Side-chain substitutions in a nanobody against an archaeal CoA-binding domain-containing protein

The target was a CoA-binding domain-containing protein from Archaea, possibly a single domain of it: MQKTIAVIGASADRQKFGNKAVRAYKEKGWKVFPVNLKEKEIEGLKCYASILDLPGKPDRVSVYLPPTVTLSLIPELRKAKVKEVILNPGAESDELIAALKKKGIKPIMICSIRAIGVDPDAM

The starting nanobody (VHH), numbered sequentially along its chain, was: EVQLVESGGGLVQPGRSLTLSCAASGFGFILYQMGWYRQAPGKQRELVAAILRSSTRYADSVKGRFTISRDNAKNSIYLQMNSLRPEDTALYYCAATRFGGWEPYWGQGTQVTVSS

Predicted complex (target, then binder):
Amino acid sequence: MQKTIAVIGASADRQKFGNKAVRAYKEKGWKVFPVNLKEKEIEGLKCYASILDLPGKPDRVSVYLPPTVTLSLIPELRKAKVKEVILNPGAESDELIAALKKKGIKPIMICSIRAIGVDPDAM
Amino acid sequence: EVQLVESGGGLVQPGRSLTLSCAASGFGFILYQMGWYRQAPGKQRELVAAILRSSTRYADSVKGRFTISRDNAKNSIYLQMNSLRPEDTALYYCAATRFGGWEPYWGQGTQVTVSS
Repeated sequence: MQKTIAVIGASADRQKFGNKAVRAYKEKGWKVFPVNLKEKEIEGLKCYASILDLPGKPDRVSVYLPPTVTLSLIPELRKAKVKEVILNPGAESDELIAALKKKGIKPIMICSIRAIGVDPDAM
Repeated sequence: EVQLVESGGGLVQPGRSLTLSCAASGFGFILYQMGWYRQAPGKQRELVAAILRSSTRYADSVKGRFTISRDNAKNSIYLQMNSLRPEDTALYYCAATRFGGWEPYWGQGTQVTVSS
């Protein structure tokens, strides 16, 4: 079974970590679902406007967004039945962590690129 | 470039209502989380309400009294403030945070003063 990841806050800008994450997971054989409100395609992959639009439930959810934006997405995460999210460096805040836990979503504060053995600086 | 212009502030008595408006100009209004923040003298700026698409959230201190709304056709957001209290006195700012951007755009602010 191919593992799947949603990258919420994916970017078309190859210098951004939201783009590096898409490329890193793609290179490691994951099926990648980029999520971004603007883009139709990122790194040759269909880009979705919402986690609710994905063709299947992702095994991993990784966030590259300011905490204030992620706070506004909590209802969509709950509706999609997301149980845990990776908050990459800079995407976390005490308020967001507390709000996620209150809604039954486990926040994981790590770099999702390093979590698969990839150096983000090499991407 | 996004520009944000707030209006509707003023002096009101406790228990009364005000509606704040924020007109945005620039491409891609629907791509932004829009919000209202406020700052009282000597205090840090705090979130009052935010809206992303149709999803809204509020500071606990304003829940049930304030309502944020969005009109994408007019590139505008509104804050309906009911049952105003002296502690709601602040400079109110409109903010826009682009999906994928980290620093918000800010308006110049509109003063709300709740006093007898």

All structures, and all gains or losses in binding, were computed predictions that no measurement confirmed.

1. The first design made two CDR1 substitutions, L31D and Q33N, in the starting nanobody, which served as the reference. Binder L31 had rested against target L37 and K38, while binder Q33 had hydrogen-bonded to target T68 and S72 and touched V69. The variant was predicted to bind much more weakly. It could not be placed reliably on the target. Aspartate probably suited the nonpolar contact poorly, and asparagine may have been too short for glutamine's hydrogen bonds, but the effects could not be separated.

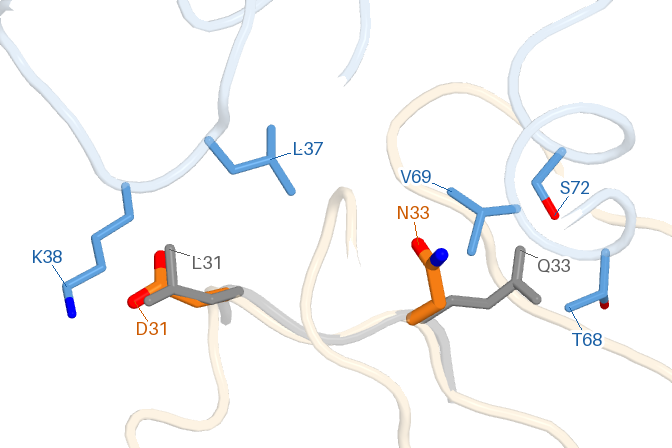
L31D and Q33N laid onto the reference pose near target L37, K38, T68 and S72, with old side chains gray, new ones orange and target residues blue. Each close-up shows one of several predicted models, with close polar atoms joined by dashes; only those that persist from model to model count as bonds in the text.

2. R57Y in CDR2 was combined with G101R in CDR3. Binder R57 had hydrogen-bonded to target S72 and to the backbone and side chain of T68, and had lain against L71, all in a helix. Binder G101 had only grazed target P66. The predicted effect was strongly negative. No dependable model of the complex emerged, and this design alone could not show which substitution was responsible.

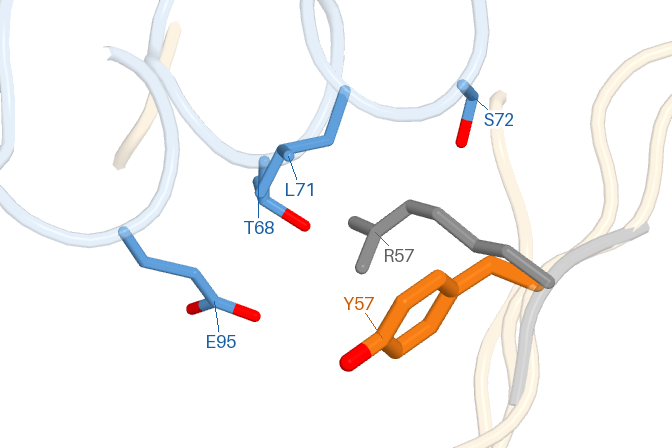
R57Y laid onto the reference pose beside target T68, L71, S72 and E95.

3. R57Y was then made alone, replacing the arginine that bonded to target T68 and S72. This was a much poorer predicted binder than the reference. Its placement was again uncertain, so the tyrosine was enough to do harm without G101R. A rigid ring with a single hydroxyl probably could not reproduce the hydrogen bonds of a long, flexible arginine.

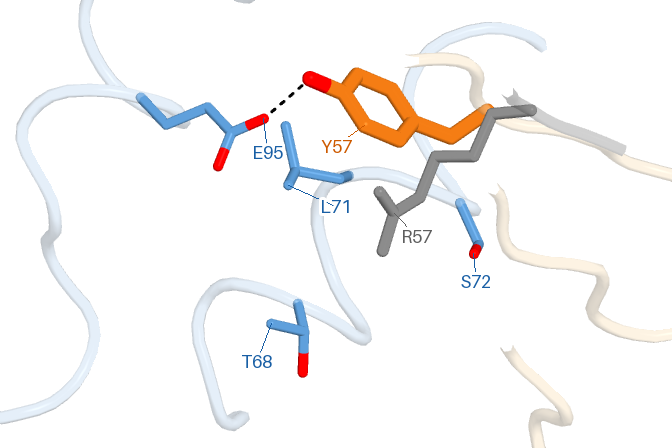
R57Y with target T68, L71, S72 and E95.

4. R57H put histidine at the same binder position, beside target T68, L71 and S72. The substitution was expected to hurt greatly. It left no trustworthy bound arrangement to inspect. Histidine can donate hydrogen bonds, but as with tyrosine, the likely problem was the loss of arginine's reach and its guanidinium group.

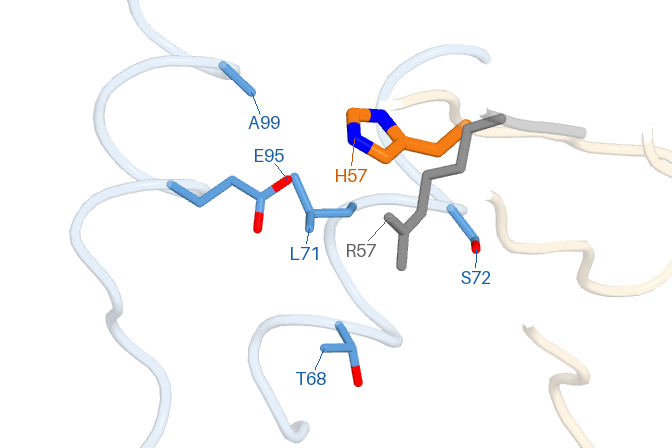
R57H with target T68, L71, S72, E95 and A99.

5. F99W enlarged a CDR3 ring that had nestled among target N36, L37, L65, V69 and L73. Predicted binding was essentially unchanged, and the starting nanobody remained the reference. Tryptophan kept those contacts and also reached target I8 and G9. This largely hydrophobic pocket apparently accepted either aromatic ring, though the added contact brought no clear benefit.

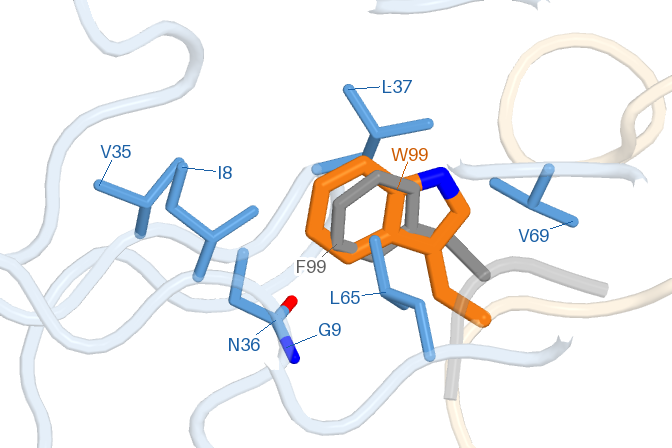
F99W among target I8, G9, N36, L37, L65 and V69.

6. T97V changed a CDR3 threonine that had leaned on target V69. The design was predicted to bind much more tightly and became the reference. Valine touched the same target residue, so a new partner did not explain the gain. It has nearly the shape of threonine, with a methyl in place of the hydroxyl, and probably avoided the cost of burying a polar group against a nonpolar side chain.

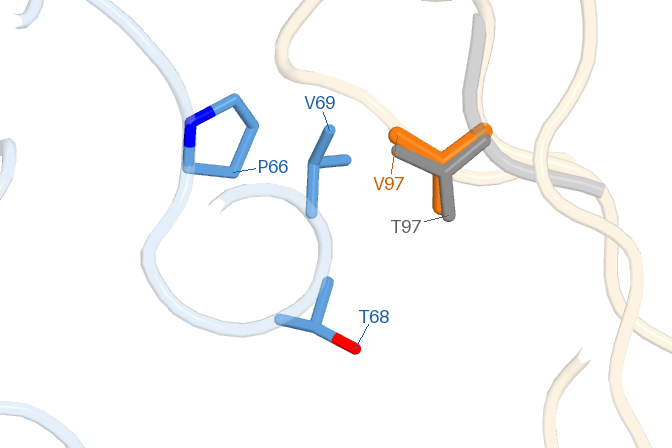
T97V beside target P66, T68 and V69.

7. A50V added bulk to a CDR2 alanine that had only brushed target S72. The nanobody was predicted to bind far worse. Valine made only faint contact with target T68 and S72, while binder R57 lost its hydrogen bond to S72 and formed a salt bridge with target E95. The branched side chain may have crowded R57 out of its preferred position, and the new ion pair evidently did not compensate.

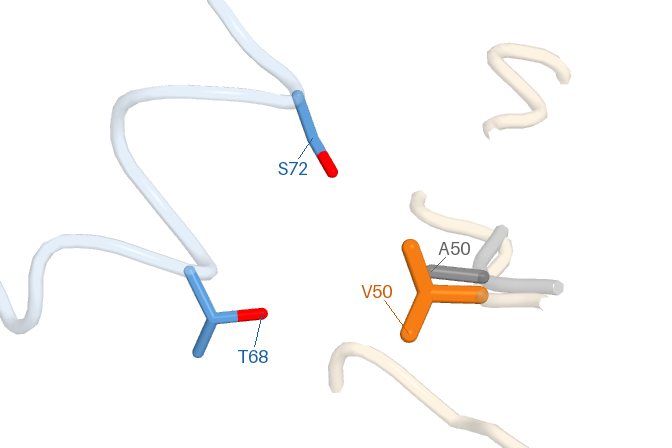
A50V beside target T68 and S72.

8. R98E and P104Q were made together in CDR3. Binder R98 had sat near the likewise positive target K38, and binder P104 had made no lasting target contact. The predicted effect was positive, and both substitutions joined T97V in the reference. E98 formed a salt bridge with K38, while Q104 just reached target T68. Relief of charge repulsion was a plausible cause, although neither substitution was tested alone.

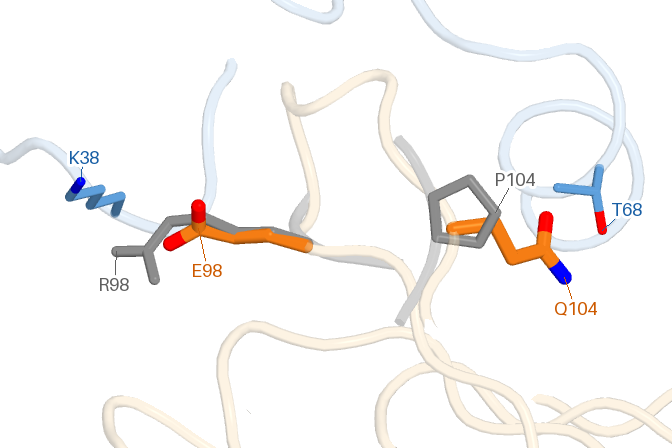
R98E and P104Q with target K38 and T68.

9. A50N placed a polar amide where the binder's alanine had skimmed target S72. The result was a poorer predicted binder. Asparagine lightly touched target T68 and S72, and binder R57 again paired with target E95, this time losing its hydrogen bonds to both T68 and S72. Since polar and nonpolar replacements both disturbed R57, size was the likely problem at position 50.

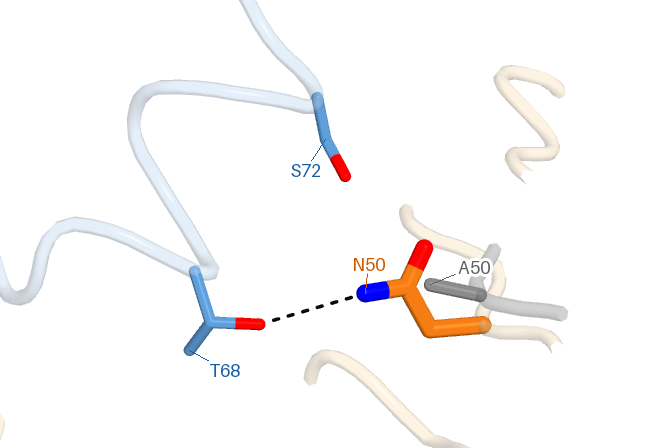
A50N beside target T68 and S72.

10. The next design paired Q33H with E98D. Binder Q33 had hydrogen-bonded to target T68 and S72, and binder E98 had formed the salt bridge with target K38. Together they were expected to hurt badly. Histidine kept contact with target V69 and the bond to S72 but lost T68, and aspartate no longer held K38. Binder R57 also lost its bond to S72, and binder F99 its contact with target L73. Both new side chains may have lacked reach, though their shares of the loss were unknown.

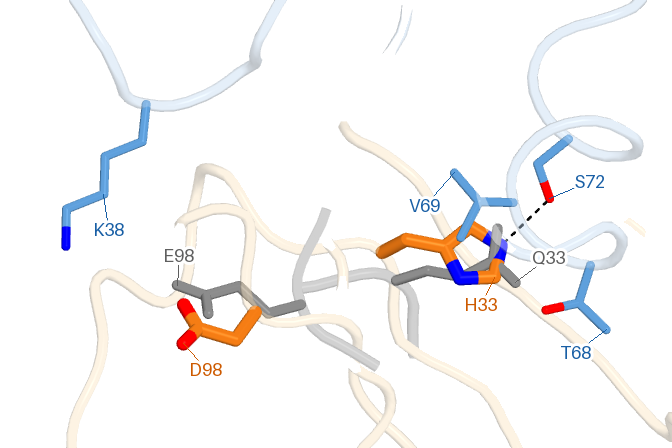
Q33H and E98D with target K38, T68, V69 and S72.

11. W102Y reduced a CDR3 ring that had covered the target loop residues Y64, L65, P66, G90 and A91. This design was predicted to bind more weakly. Tyrosine retained L65 and P66 and hydrogen-bonded to the L65 backbone, but gave up Y64, G90 and A91. Binder V97 picked up contacts with target P66 and T68. The broad indole surface seemed to be worth more than these additions.

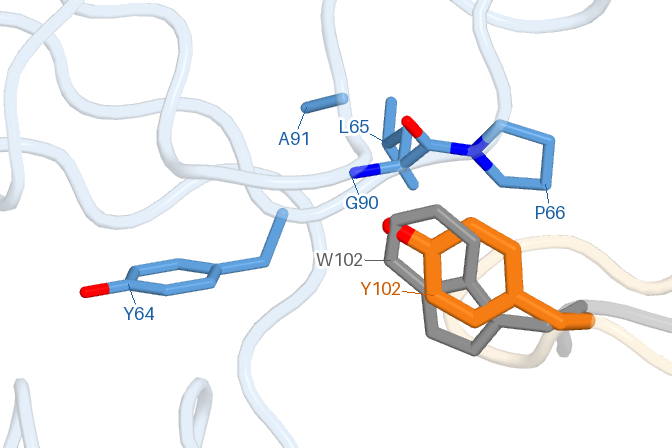
W102Y with target Y64, L65, P66, G90 and A91.

12. Q33R put a longer, charged side chain in place of the glutamine that engaged target T68, V69 and S72. The predicted effect was large and negative. The complex could not be modelled with any certainty. Arginine was perhaps too long or too costly to bury, and the designs carrying asparagine or histidine here were also consistent with a need for glutamine's particular geometry.

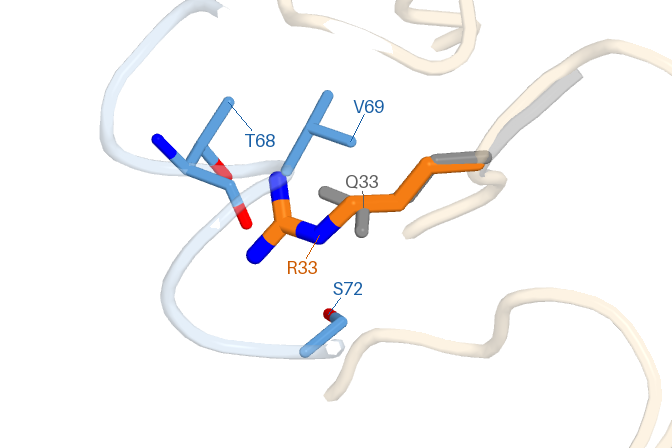
Q33R laid onto the reference pose near target T68, V69 and S72.

13. F99M exchanged the ring lying among target N36, L37, L65, V69 and L73 for a flexible hydrophobic chain. The variant was predicted to bind much worse. Of those partners methionine kept only L37, although binder V97 gained contact with target P66. Given that tryptophan had been tolerated, the pocket probably needed the bulk and flat shape of an aromatic ring as well as hydrophobicity.

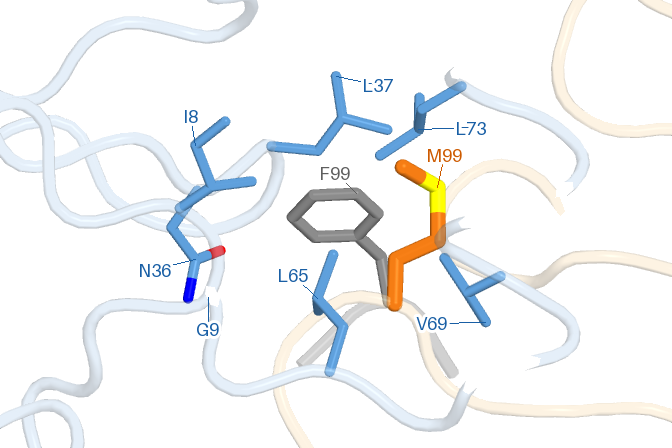
F99M among target N36, L37, L65, V69 and L73.

14. G28T altered a CDR1 glycine that had no persistent contact with the target. This design was a better predicted binder and became the reference. Threonine made no persistent contact either, so the contacts did not explain the result. One possibility was that replacing a flexible glycine steadied the loop.

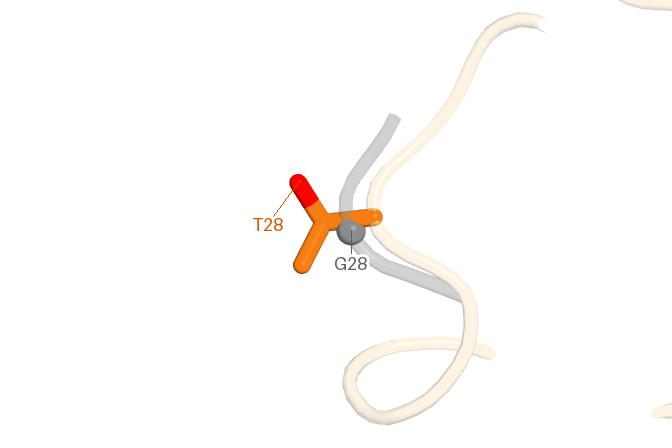
G28T, with no target residue close enough to be drawn.

15. W102L and Q104L introduced two leucines into CDR3. Binder W102 had spread across target Y64, L65, P66, G90 and A91, whereas binder Q104 had only grazed target T68. The nanobody was predicted to bind far more weakly. L102 had no stable hold on the target, and L104 remained marginal at T68. Loss of the indole was the likelier cause, in line with W102Y, but a contribution from Q104L could not be excluded.

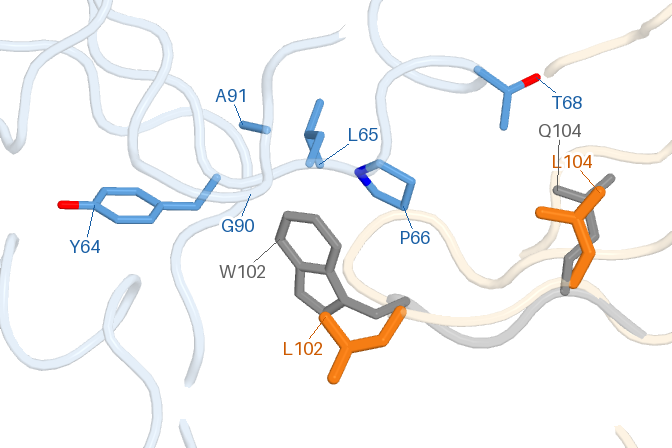
W102L and Q104L with target Y64, L65, P66, T68, G90 and A91.

16. L52W enlarged a CDR2 leucine that had sat against target S72 and L73. The substitution was expected to hurt severely. Tryptophan left those residues and touched target L37 instead. Binder R53 and S55 lost their hydrogen bonds to the backbone of target A49 and S72, respectively. The ring probably did not fit leucine's space and displaced the neighboring part of CDR2.

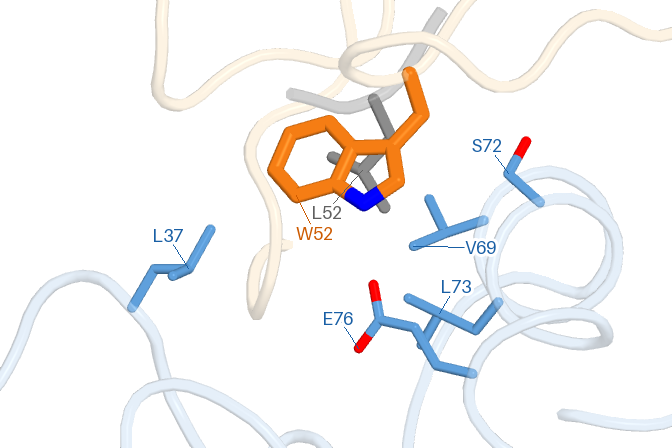
L52W with target L37, V69, S72, L73 and E76.

17. L52Q and F99Q made two hydrophobic binder positions polar. L52 had touched target S72 and L73, and F99 had occupied the pocket around target L37, L65 and V69. The predicted effect was negative. Q52 touched target V69 and S72 and hydrogen-bonded to the V69 backbone, while Q99 scarcely met the pocket. Binder R53 and S55 again lost their bonds to the target backbone, binder Q33 shifted its packing from V69 to T68, and binder V97 gained target P66 and T68. A poorly filled pocket and a disturbed CDR2 could each have contributed.

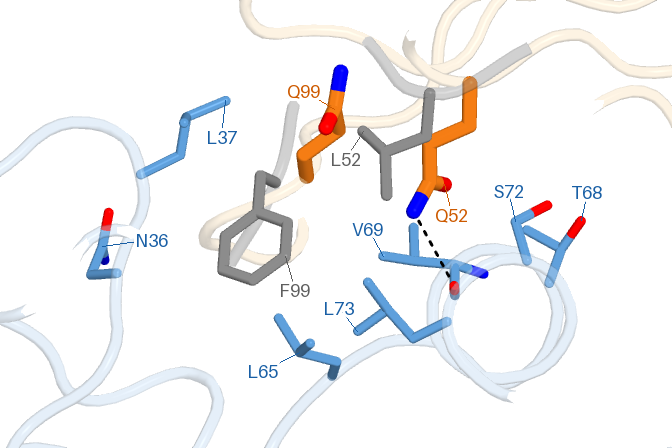
L52Q and F99Q with target N36, L37, L65, V69, S72 and L73.

The best design overall was design 14, which carried G28T, T97V, R98E and P104Q and was predicted to bind much more tightly than the starting nanobody. Its sequence was: EVQLVESGGGLVQPGRSLTLSCAASGFTFILYQMGWYRQAPGKQRELVAAILRSSTRYADSVKGRFTISRDNAKNSIYLQMNSLRPEDTALYYCAAVEFGGWEQYWGQGTQVTVSS

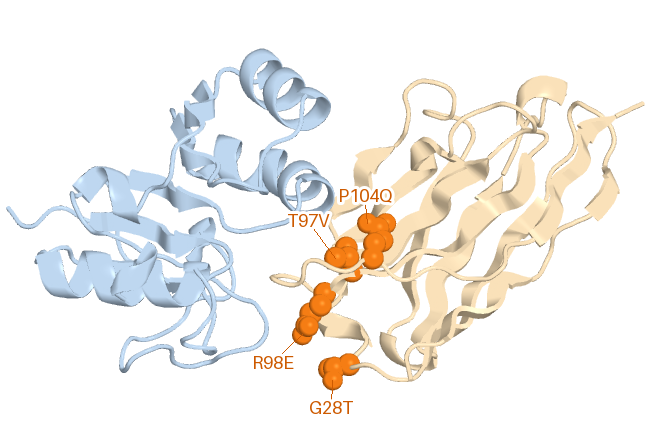
The whole final complex, with the target pale blue, the binder pale orange and the side chains that differ from the start as orange spheres.

The final complex was modelled with confidence and centered on the target helix around T68, V69 and S72. There the predictions favored glutamine at binder position 33 and arginine at 57, both hydrogen-bonded to T68 and S72, with nonpolar valine at 97 against V69. They also favored a small alanine at 50 and a medium-sized leucine at 52. Nearby, binder S55 bonded to the target backbone at S72, and binder R53 bonded to the backbone at A49, touched L37 and paired with E76, although neither was varied.

Beside the helix, the predictions favored large aromatic side chains: phenylalanine or tryptophan at binder position 99, and tryptophan at 102. Binder L31 lay against target L37 and K38. Threonine at 28 was favored, as was glutamate at 98 together with glutamine at 104, but the salt bridge to K38 was not among the final model's steady contacts, so avoiding a positive charge there may have mattered more than forming the pair. The predictions disfavored replacing Q33 or R57, adding bulk at 50 or 52, and putting smaller side chains at 99 or 102.